Swaps in a nanobody against a Hyphomicrobiales deaminase domain

The target is a CMP/dCMP-type deaminase domain-containing protein from Hyphomicrobiales.

Target sequence: MTIDELMDRARAVAEESPNRVRKVGCAMRAANGETLSGSNTFPRGVRDTEERHAGDGRFIWMEHAERGVLLAAARRGLCTEGATMATTLYPCIDCARAIVGAGVTHLITPEPDFSEPSWGEAFRISRVILDEGGVRFTAHASATLAPLAPVAPAPKLYDLR

Starting nanobody, numbered sequentially along the chain: DVQLQASGGGSVQAGGSLRLSCVASQNVFEIVSMGWYRQVPGSQRERVALINEVGEHTAGSVEGRFTISRDNAKNSIYLQMNNLKPEDSAVYYCRALLSKKYWGQGTQVTVSS

Here is the predicted structure of the unmutated complex.
Amino acid sequence: MTIDELMDRARAVAEESPNRVRKVGCAMRAANGETLSGSNTFPRGVRDTEERHAGDGRFIWMEHAERGVLLAAARRGLCTEGATMATTLYPCIDCARAIVGAGVTHLITPEPDFSEPSWGEAFRISRVILDEGGVRFTAHASATLAPLAPVAPAPKLYDLR
Amino acid sequence: DVQLQASGGGSVQAGGSLRLSCVASQNVFEIVSMGWYRQVPGSQRERVALINEVGEHTAGSVEGRFTISRDNAKNSIYLQMNNLKPEDSAVYYCRALLSKKYWGQGTQVTVSS
Repeated sequence: MTIDELMDRARAVAEESPNRVRKVGCAMRAANGETLSGSNTFPRGVRDTEERHAGDGRFIWMEHAERGVLLAAARRGLCTEGATMATTLYPCIDCARAIVGAGVTHLITPEPDFSEPSWGEAFRISRVILDEGGVRFTAHASATLAPLAPVAPAPKLYDLR
Repeated sequence: DVQLQASGGGSVQAGGSLRLSCVASQNVFEIVSMGWYRQVPGSQRERVALINEVGEHTAGSVEGRFTISRDNAKNSIYLQMNNLKPEDSAVYYCRALLSKKYWGQGTQVTVSS
């Protein structure tokens, strides 16, 4: 599976996200050639209710596409060391740590906007984590997926001392 | 090319149950995800349930009443629909995702009060 095919799959699964604000897709090819893909969604068995979409609910109740795919690999007994991952949006700080910690070695995303007021600083920190973790980056030519509704800032991390 | 055959629709009274089935012509190993969508005339299709290797999701409007399941040996997915309400009346379509989206022809569900 080529980089373009992997990104196409990530874009296709993004449409399956129940997130009403921003739909994100992820496709990962393990070193053994097996692939897993998924979107940002509720973890298995966690209920999708109206109140969980209100306010900050999408940050509280839904898992990110990247972490969901890595956790699915763990449940399946699929080794993630040396994997290639494509996502439709540059990873947040938490997912950047998970990508590095899982031994993913190649990340493909649309070019991140480091100047974006809501997410740009988080993306700069994610880049530092990914670079120090030795994750090779390839910017994919496809445009960044537009949000379905105005994007509120993610809850900020407290106490980063 | 994937062909999808949906079945199991029909008419029931409110509070009743139906089980929809969808059989895919292609090996389930190659299918990224499968799902159930529904459409009332004049509206866009809305997703009701989804299943893939990562997990399963059911739309909030049918949470607790509908359950999606998969049988890989039969290349099939199912939608168990319990405690049906008149607002659940629609044409239900199964969909498979591979390199692109593939749709079945749909099956009518009619719930009378």

All structures and binding outcomes here are computed predictions, and none comes from an experiment.

Design 1. Applied to the starting nanobody, S33R and E53Y are predicted to disfavor binding strongly. Before the swaps, the binder's Ser33 in CDR1 hydrogen-bonds to target Glu16, and its Glu53 in CDR2 only grazes target Leu36 and Arg76. Both replacements are bulkier and may be hard to accommodate, but the variant has no reliable bound structure in which to check. Neither is kept.

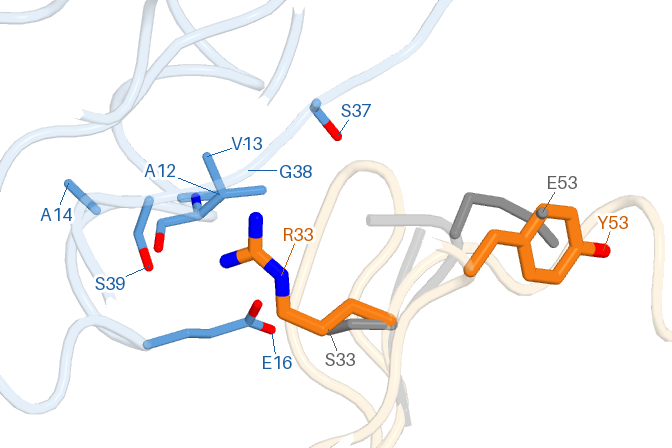
S33R and E53Y overlaid on the earlier pose near target Val13, Glu16 and Ser37, with old side chains gray, new ones orange and target residues blue. Here and below, any dashes link polar atoms that lie close in one sampled model; the text counts only contacts that most of the models share.

Design 2. The variant with N52D, E53K, H57V and A59L, all in CDR2, is set against the starting nanobody, and its predicted binding is far inferior. The original residues make faint target contacts at most. An aspartate at binder position 52 might repel target Glu16, and a lysine at 53 might repel target Arg76. With no dependable pose these remain guesses, and the swaps are dropped.

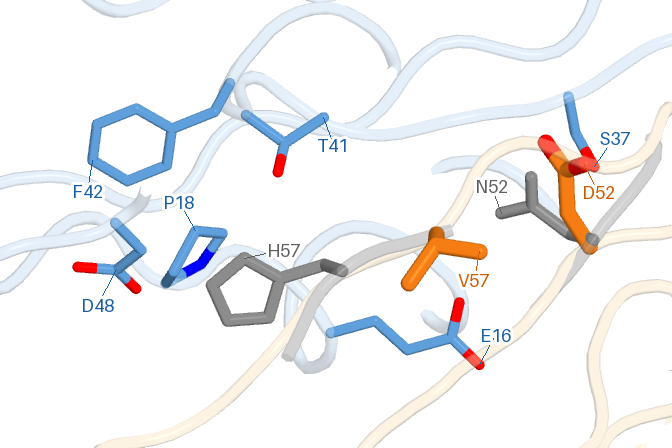
N52D and H57V overlaid on the earlier pose, with target Glu16, Pro18, Thr41 and Phe42.

Design 3. When it comes to L50V and N52K, predicted binding gets much worse. In the starting CDR2, Leu50 rests against target Glu16 and Asn52 brushes it. Valine shortens the first side chain, while lysine lengthens the second and adds a charge that might seem to suit a glutamate. Yet no credible complex emerges, and the starting nanobody stays.

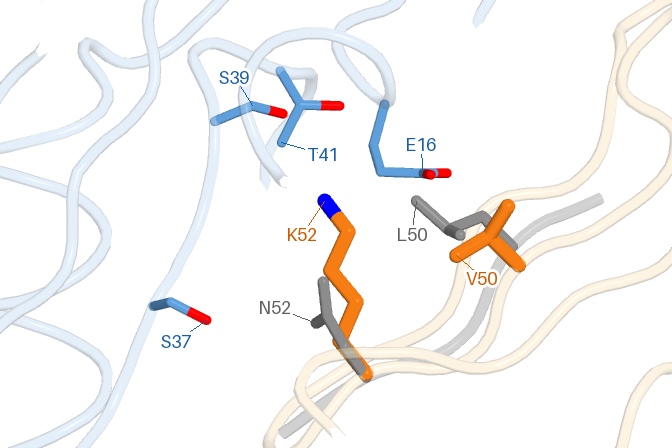
L50V and N52K, with target Glu16, Ser37, Ser39 and Thr41.

Design 4. With S33G and T58L introduced, the predicted affinity falls sharply. Glycine removes the hydroxyl with which binder Ser33 can hydrogen-bond to target Glu16, whereas Thr58 in CDR2 has only a marginal contact with target Asp48 to lose. The serine seems the likelier loss, although the variant's placement is too uncertain to confirm it. Both swaps are discarded.

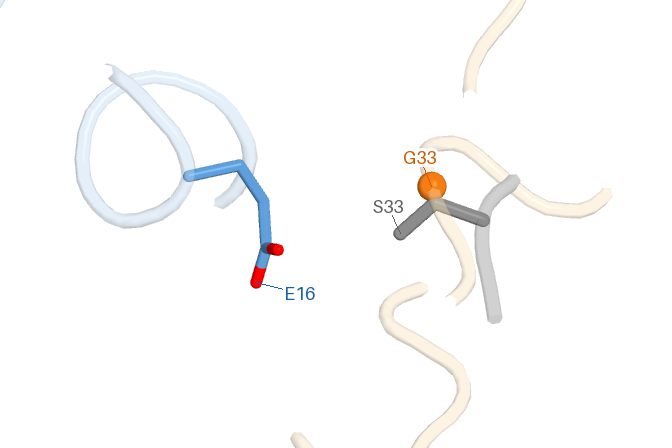
S33G beside target Glu16.

Design 5. The bottom line on V32L and V54I is greatly improved predicted binding. In CDR1, Val32 lies against target Arg9, and the longer leucine also reaches target Val13. In CDR2, Val54 only skims the surface, while isoleucine settles against target Gly38, Gly68, Val69 and Ala72. Binder Glu30 also gains a salt bridge to target Arg9. A little extra hydrocarbon probably fills space over these nonpolar patches, though the two contributions cannot be separated. This becomes the best design so far.

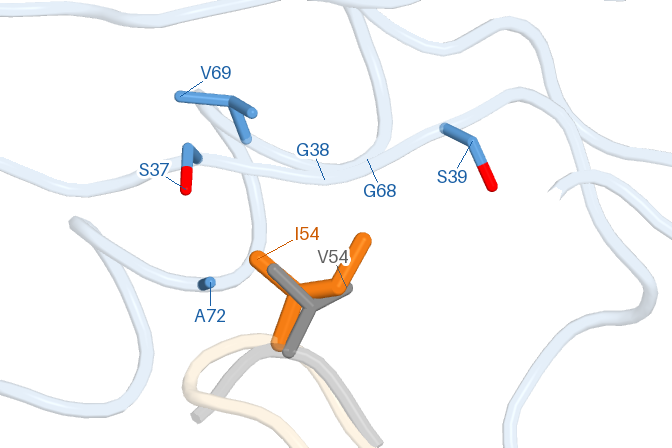
V54I, with target Gly38, Gly68, Val69 and Ala72.

Design 6. Applied to the best design so far, G55N, H57Q, T58Y and K101P are predicted to favor binding. In CDR2, Gly55 hardly meets target Arg44, whereas Asn55 lies against it and hydrogen-bonds to target Thr41 and the Phe42 backbone. Gln57 keeps the histidine's contact with target Pro18 but trades a hydrogen bond to target Asp48 for one to the Glu16 backbone. Binder Glu53 gains a backbone hydrogen bond to target Arg44, while binder Ile54 loses target Gly68 and Ala72. Neither Tyr58 nor Pro101, in CDR3, touches the target consistently. The new amides plausibly suit the exposed polar groups here, but no swap is tested alone. All four are carried forward.

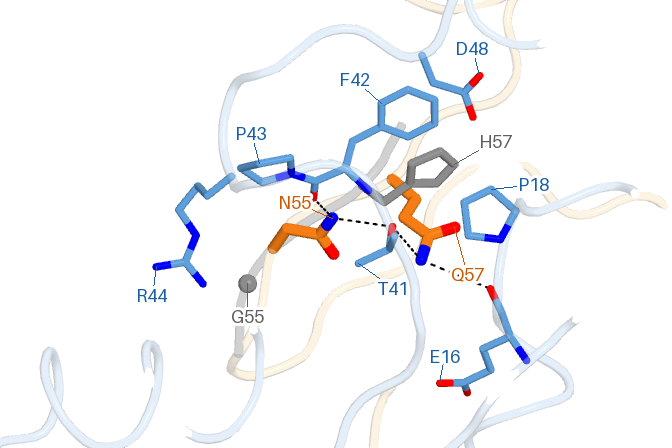
G55N and H57Q, with target Glu16, Pro18, Thr41, Phe42, Arg44 and Asp48.

Design 7. The I54S and N55Y variant is set against the best design so far, and its modelled binding is far inferior. Binder Ser54 gives up packing against target Gly38 and Val69 for a hydrogen bond to the Ser37 backbone. Binder Tyr55 hydrogen-bonds to target Glu16 and Ser39 but abandons the asparagine's hold on Phe42 and Arg44. Binder Leu32 and Leu97 both lose target Val13. The new hydrogen bonds apparently cannot repay these losses, and the swaps are dropped.

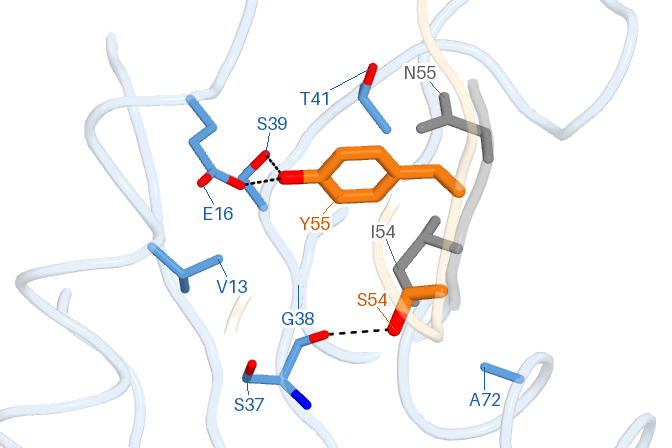
I54S and N55Y, with target Glu16, Ser37, Gly38, Ser39 and Thr41.

Design 8. As for E53I and L97F, predicted binding gets much worse. Binder Glu53 now lies against target Leu36 and forms a salt bridge with Arg76. Isoleucine keeps its backbone bond to target Arg44 and touches Ala72, but has no charge to offer. In CDR3, Leu97 spans target Ala12, Val13 and Glu16, while the larger phenylalanine retains only Ala12, suggesting a poorer fit. The salt bridge from binder Glu30 to target Arg9 also disappears. Neither swap is kept.

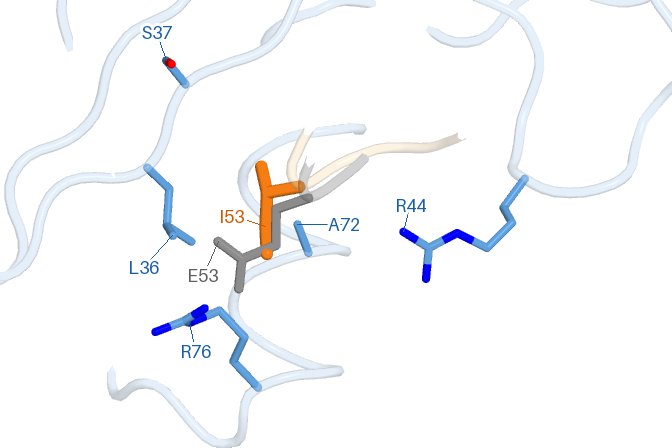
E53I, with target Leu36, Arg44, Ala72 and Arg76.

Design 9. With L32T and Q57K introduced, the computed affinity falls. Binder Thr32 keeps target Val13 and adds a hydrogen bond to Ser37, but lacks the leucine's contact with Arg9. Binder Glu30 loses its salt bridge to that arginine too. Binder Lys57 preserves the bond to the target's Glu16 backbone but leaves Pro18. Reduced packing and the broken charge pair may outweigh the new polar contacts, and the best design so far is unchanged.

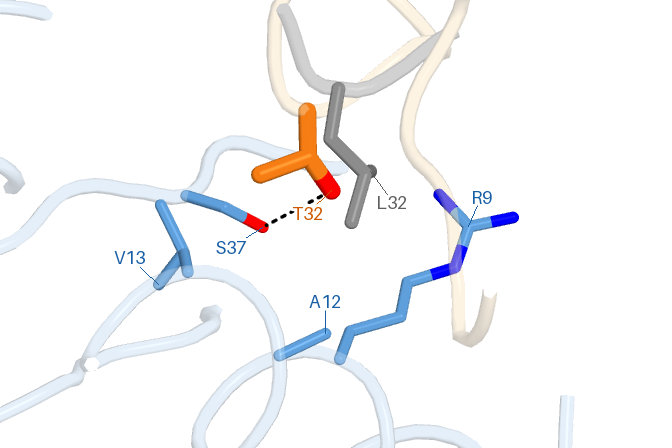
L32T, with target Arg9, Ala12, Val13 and Ser37.

Design 10. The bottom line on L32V and S33H is predicted binding about unaffected. Back at valine, binder position 32 has no lasting contact with target Arg9 or Val13. Its neighbor His33 keeps the serine's hydrogen bond to target Glu16, adds bonds to Ser37 and covers Val13. A gain at 33 may offset a loss at 32, although contacts shift elsewhere as well. Position 33 can evidently hold a larger polar residue in this setting, but the pair is not adopted.

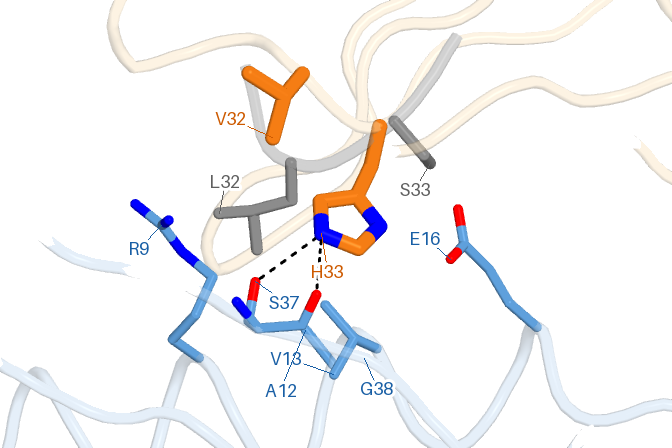
L32V and S33H, with target Arg9, Val13, Glu16 and Ser37.

Design 11. Applied to the best design so far, E30Y and E53V are predicted to disfavor binding. The binder's two glutamates form salt bridges with target Arg9 and Arg76, respectively. Tyr30 in CDR1 lies against Arg76 instead, and Val53 touches target Leu36 and Ala72. Binder Leu32 also loses its packing. Neutral side chains seem to be poor substitutes for acids facing these arginines, and both glutamates stay.

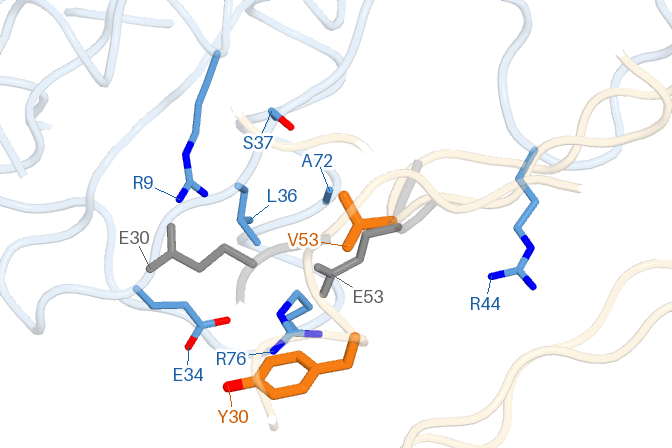
E30Y and E53V, with target Arg9, Leu36, Ala72 and Arg76.

Design 12. The E53Y and I54D variant is compared with the best design so far, and its predicted binding is far inferior. Binder Tyr53 still contacts target Leu36 and Arg76, but without the salt bridge. Binder Asp54 leaves target Gly38 and Val69 to pair with Arg44 and Arg75. The nanobody shifts on the target, and its Leu32 loses target Arg9 and Val13. New salt bridges apparently do not compensate for the displaced packing, and the swaps are discarded.

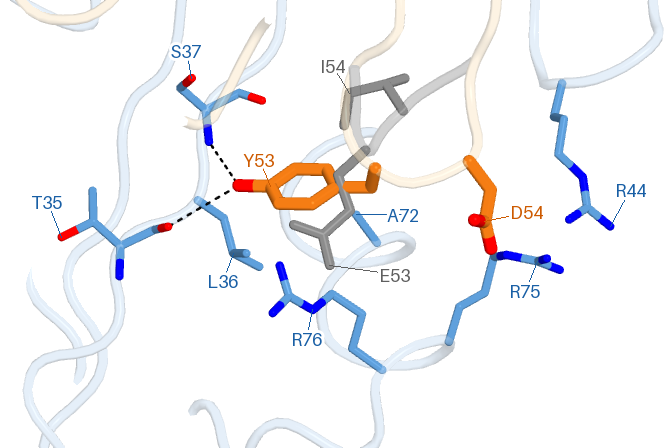
E53Y and I54D, with target Leu36, Arg44, Arg75 and Arg76.

Design 13. When it comes to L50I and E56P, modelled binding gets much worse. Binder Ile50 rests against target Glu16 as the leucine does. Glu56 in CDR2 forms a salt bridge with target Arg44, which proline scarcely reaches. Binder Glu53 also loses its backbone bond to that arginine. Proline removes a charge and restricts the backbone, so it may distort the loop, though the isoleucine could share the blame. Neither is kept.

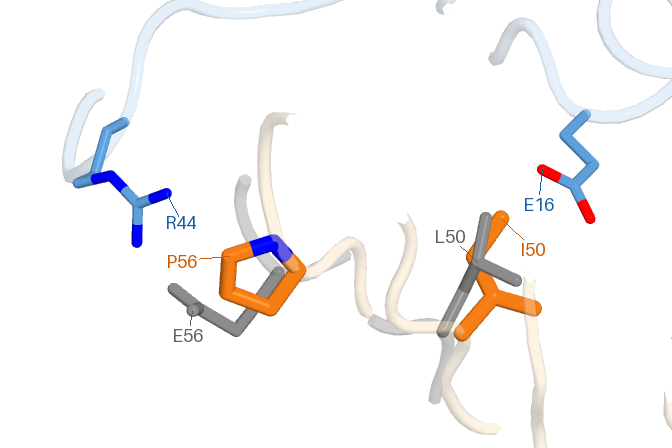
L50I and E56P, with target Glu16 and Arg44.

Design 14. With L32G, I54L, L97F and L98M introduced, the predicted affinity falls steeply. Binder Gly32 has no side chain to cover target Arg9 and Val13, and Leu54 exchanges target Val69 for Gly68. In CDR3, Phe97 again keeps only target Ala12, while Met98, replacing a leucine at the fringe of the interface, bonds to target Arg9 through its backbone. Binder Glu30 loses its salt bridge. Thinner coverage of the target helix bearing Arg9 and Val13 is a plausible cause, and all four swaps are dropped.

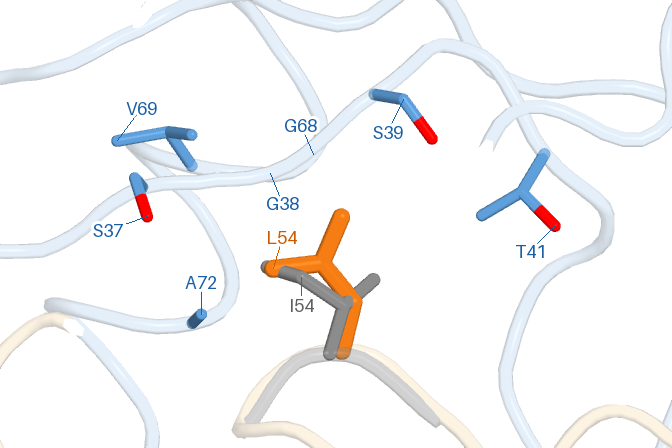
I54L, with target Gly38, Gly68, Val69 and Ala72.

Design 15. The bottom line on S33T, E53S, I54D and L97H is much poorer predicted binding. Binder position 33 keeps a hydroxyl, but 53 loses the charge that pairs with target Arg76. Polar groups replace the hydrocarbon of Ile54 and Leu97, which cover target Val69 and Val13, respectively. No trustworthy pose is obtained, so the damage cannot be traced to one swap. The best design so far stands.

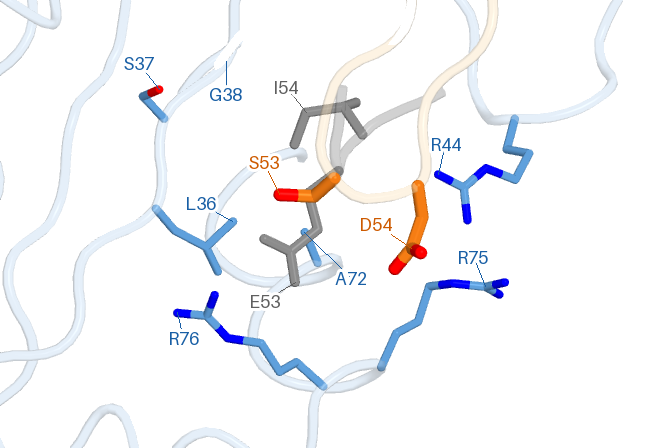
E53S and I54D overlaid on the earlier pose, with target Leu36, Gly38, Arg44 and Arg76.

Design 16. Applied to the best design so far, N52Y and L97Y are predicted to disfavor binding strongly. Binder Asn52 makes a backbone hydrogen bond to target Arg44, and Leu97 fits against target Ala12, Val13 and Glu16. Two large rings may crowd these sites, but the complex is too uncertain to show it. Both swaps are set aside.

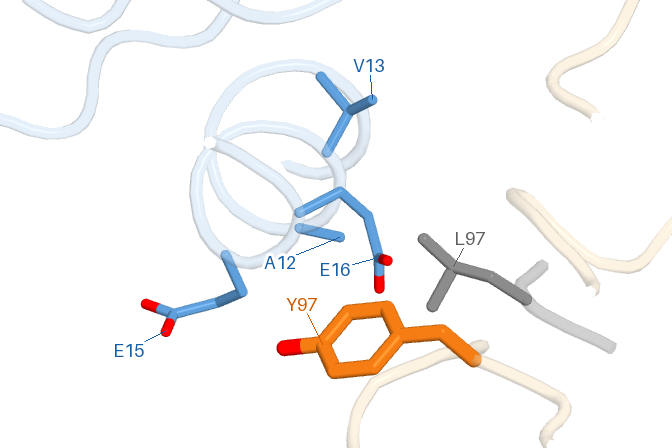
L97Y, with target Ala12, Val13, Glu15 and Glu16.

Design 17. The variant with L50E, I54T, N55F and L97I is set against the best design so far, and its computed binding is far inferior. A glutamate at binder position 50 could repel target Glu16, and Thr54 offers less hydrocarbon to target Val69. Phe55 lacks the amide that suits target Thr41 and Phe42, and Ile97 changes the shape presented to the target helix. Without a convincing pose these explanations are tentative, and none of the swaps is kept.

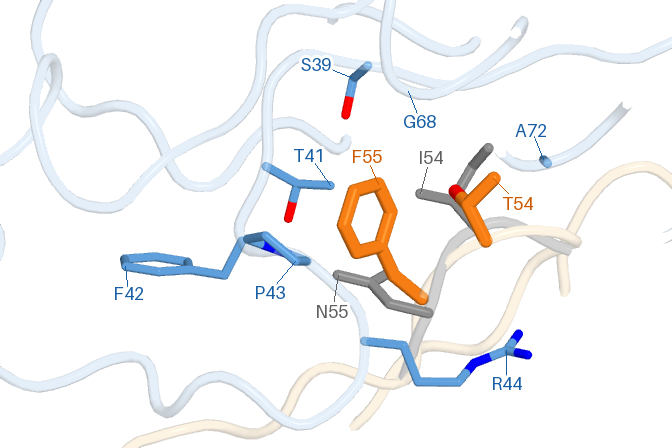
I54T and N55F overlaid on the earlier pose, with target Thr41, Phe42, Arg44 and Gly68.

The best design overall is design 6, which carries V32L, V54I, G55N, H57Q, T58Y and K101P. It is predicted to bind far better than the starting nanobody, with a confidently modelled interface.

Final sequence: DVQLQASGGGSVQAGGSLRLSCVASQNVFEILSMGWYRQVPGSQRERVALINEINEQYAGSVEGRFTISRDNAKNSIYLQMNNLKPEDSAVYYCRALLSKPYWGQGTQVTVSS

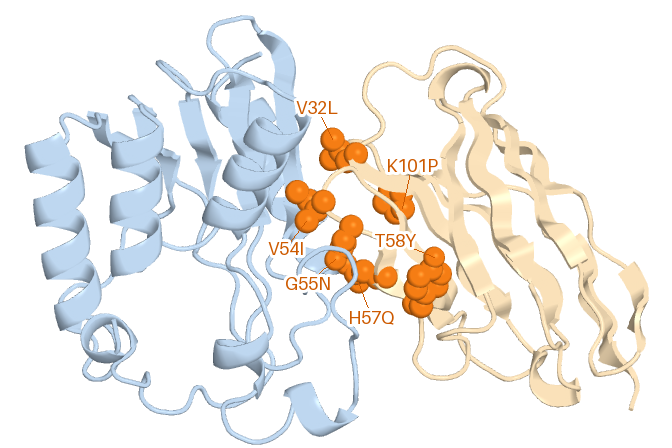
The final complex, with the target pale blue, the binder pale orange and the side chains that differ from the start as orange spheres.

For this target, the predictions favor medium-sized aliphatic side chains on the nonpolar patches. Binder Leu32 and Leu97 cover the helix around target Val13, and Ile54 lies over target Gly38 and Val69. They also favor glutamates at binder positions 30, 53 and 56, paired with target Arg9, Arg76 and Arg44, respectively.

Target Glu16 is a hub for the binder, engaging Arg95 through a salt bridge, Leu50 through packing, and framework Arg47, Gln57 and Ser33 through hydrogen bonds. Histidine is tolerated at 33 alongside Val32. Compact amides at binder positions 52 and 55 suit the target loop from Thr41 to Arg44.

The predictions argue against rings at binder positions 52, 55 and 97, polar residues at 54, proline at 56, replacing Leu50 and giving up the glutamates. Every design changes several residues at once, so these preferences are inferred from combinations. Across them, a new hydrogen bond or salt bridge seldom improves predicted binding when it comes at the expense of existing packing and charge pairs.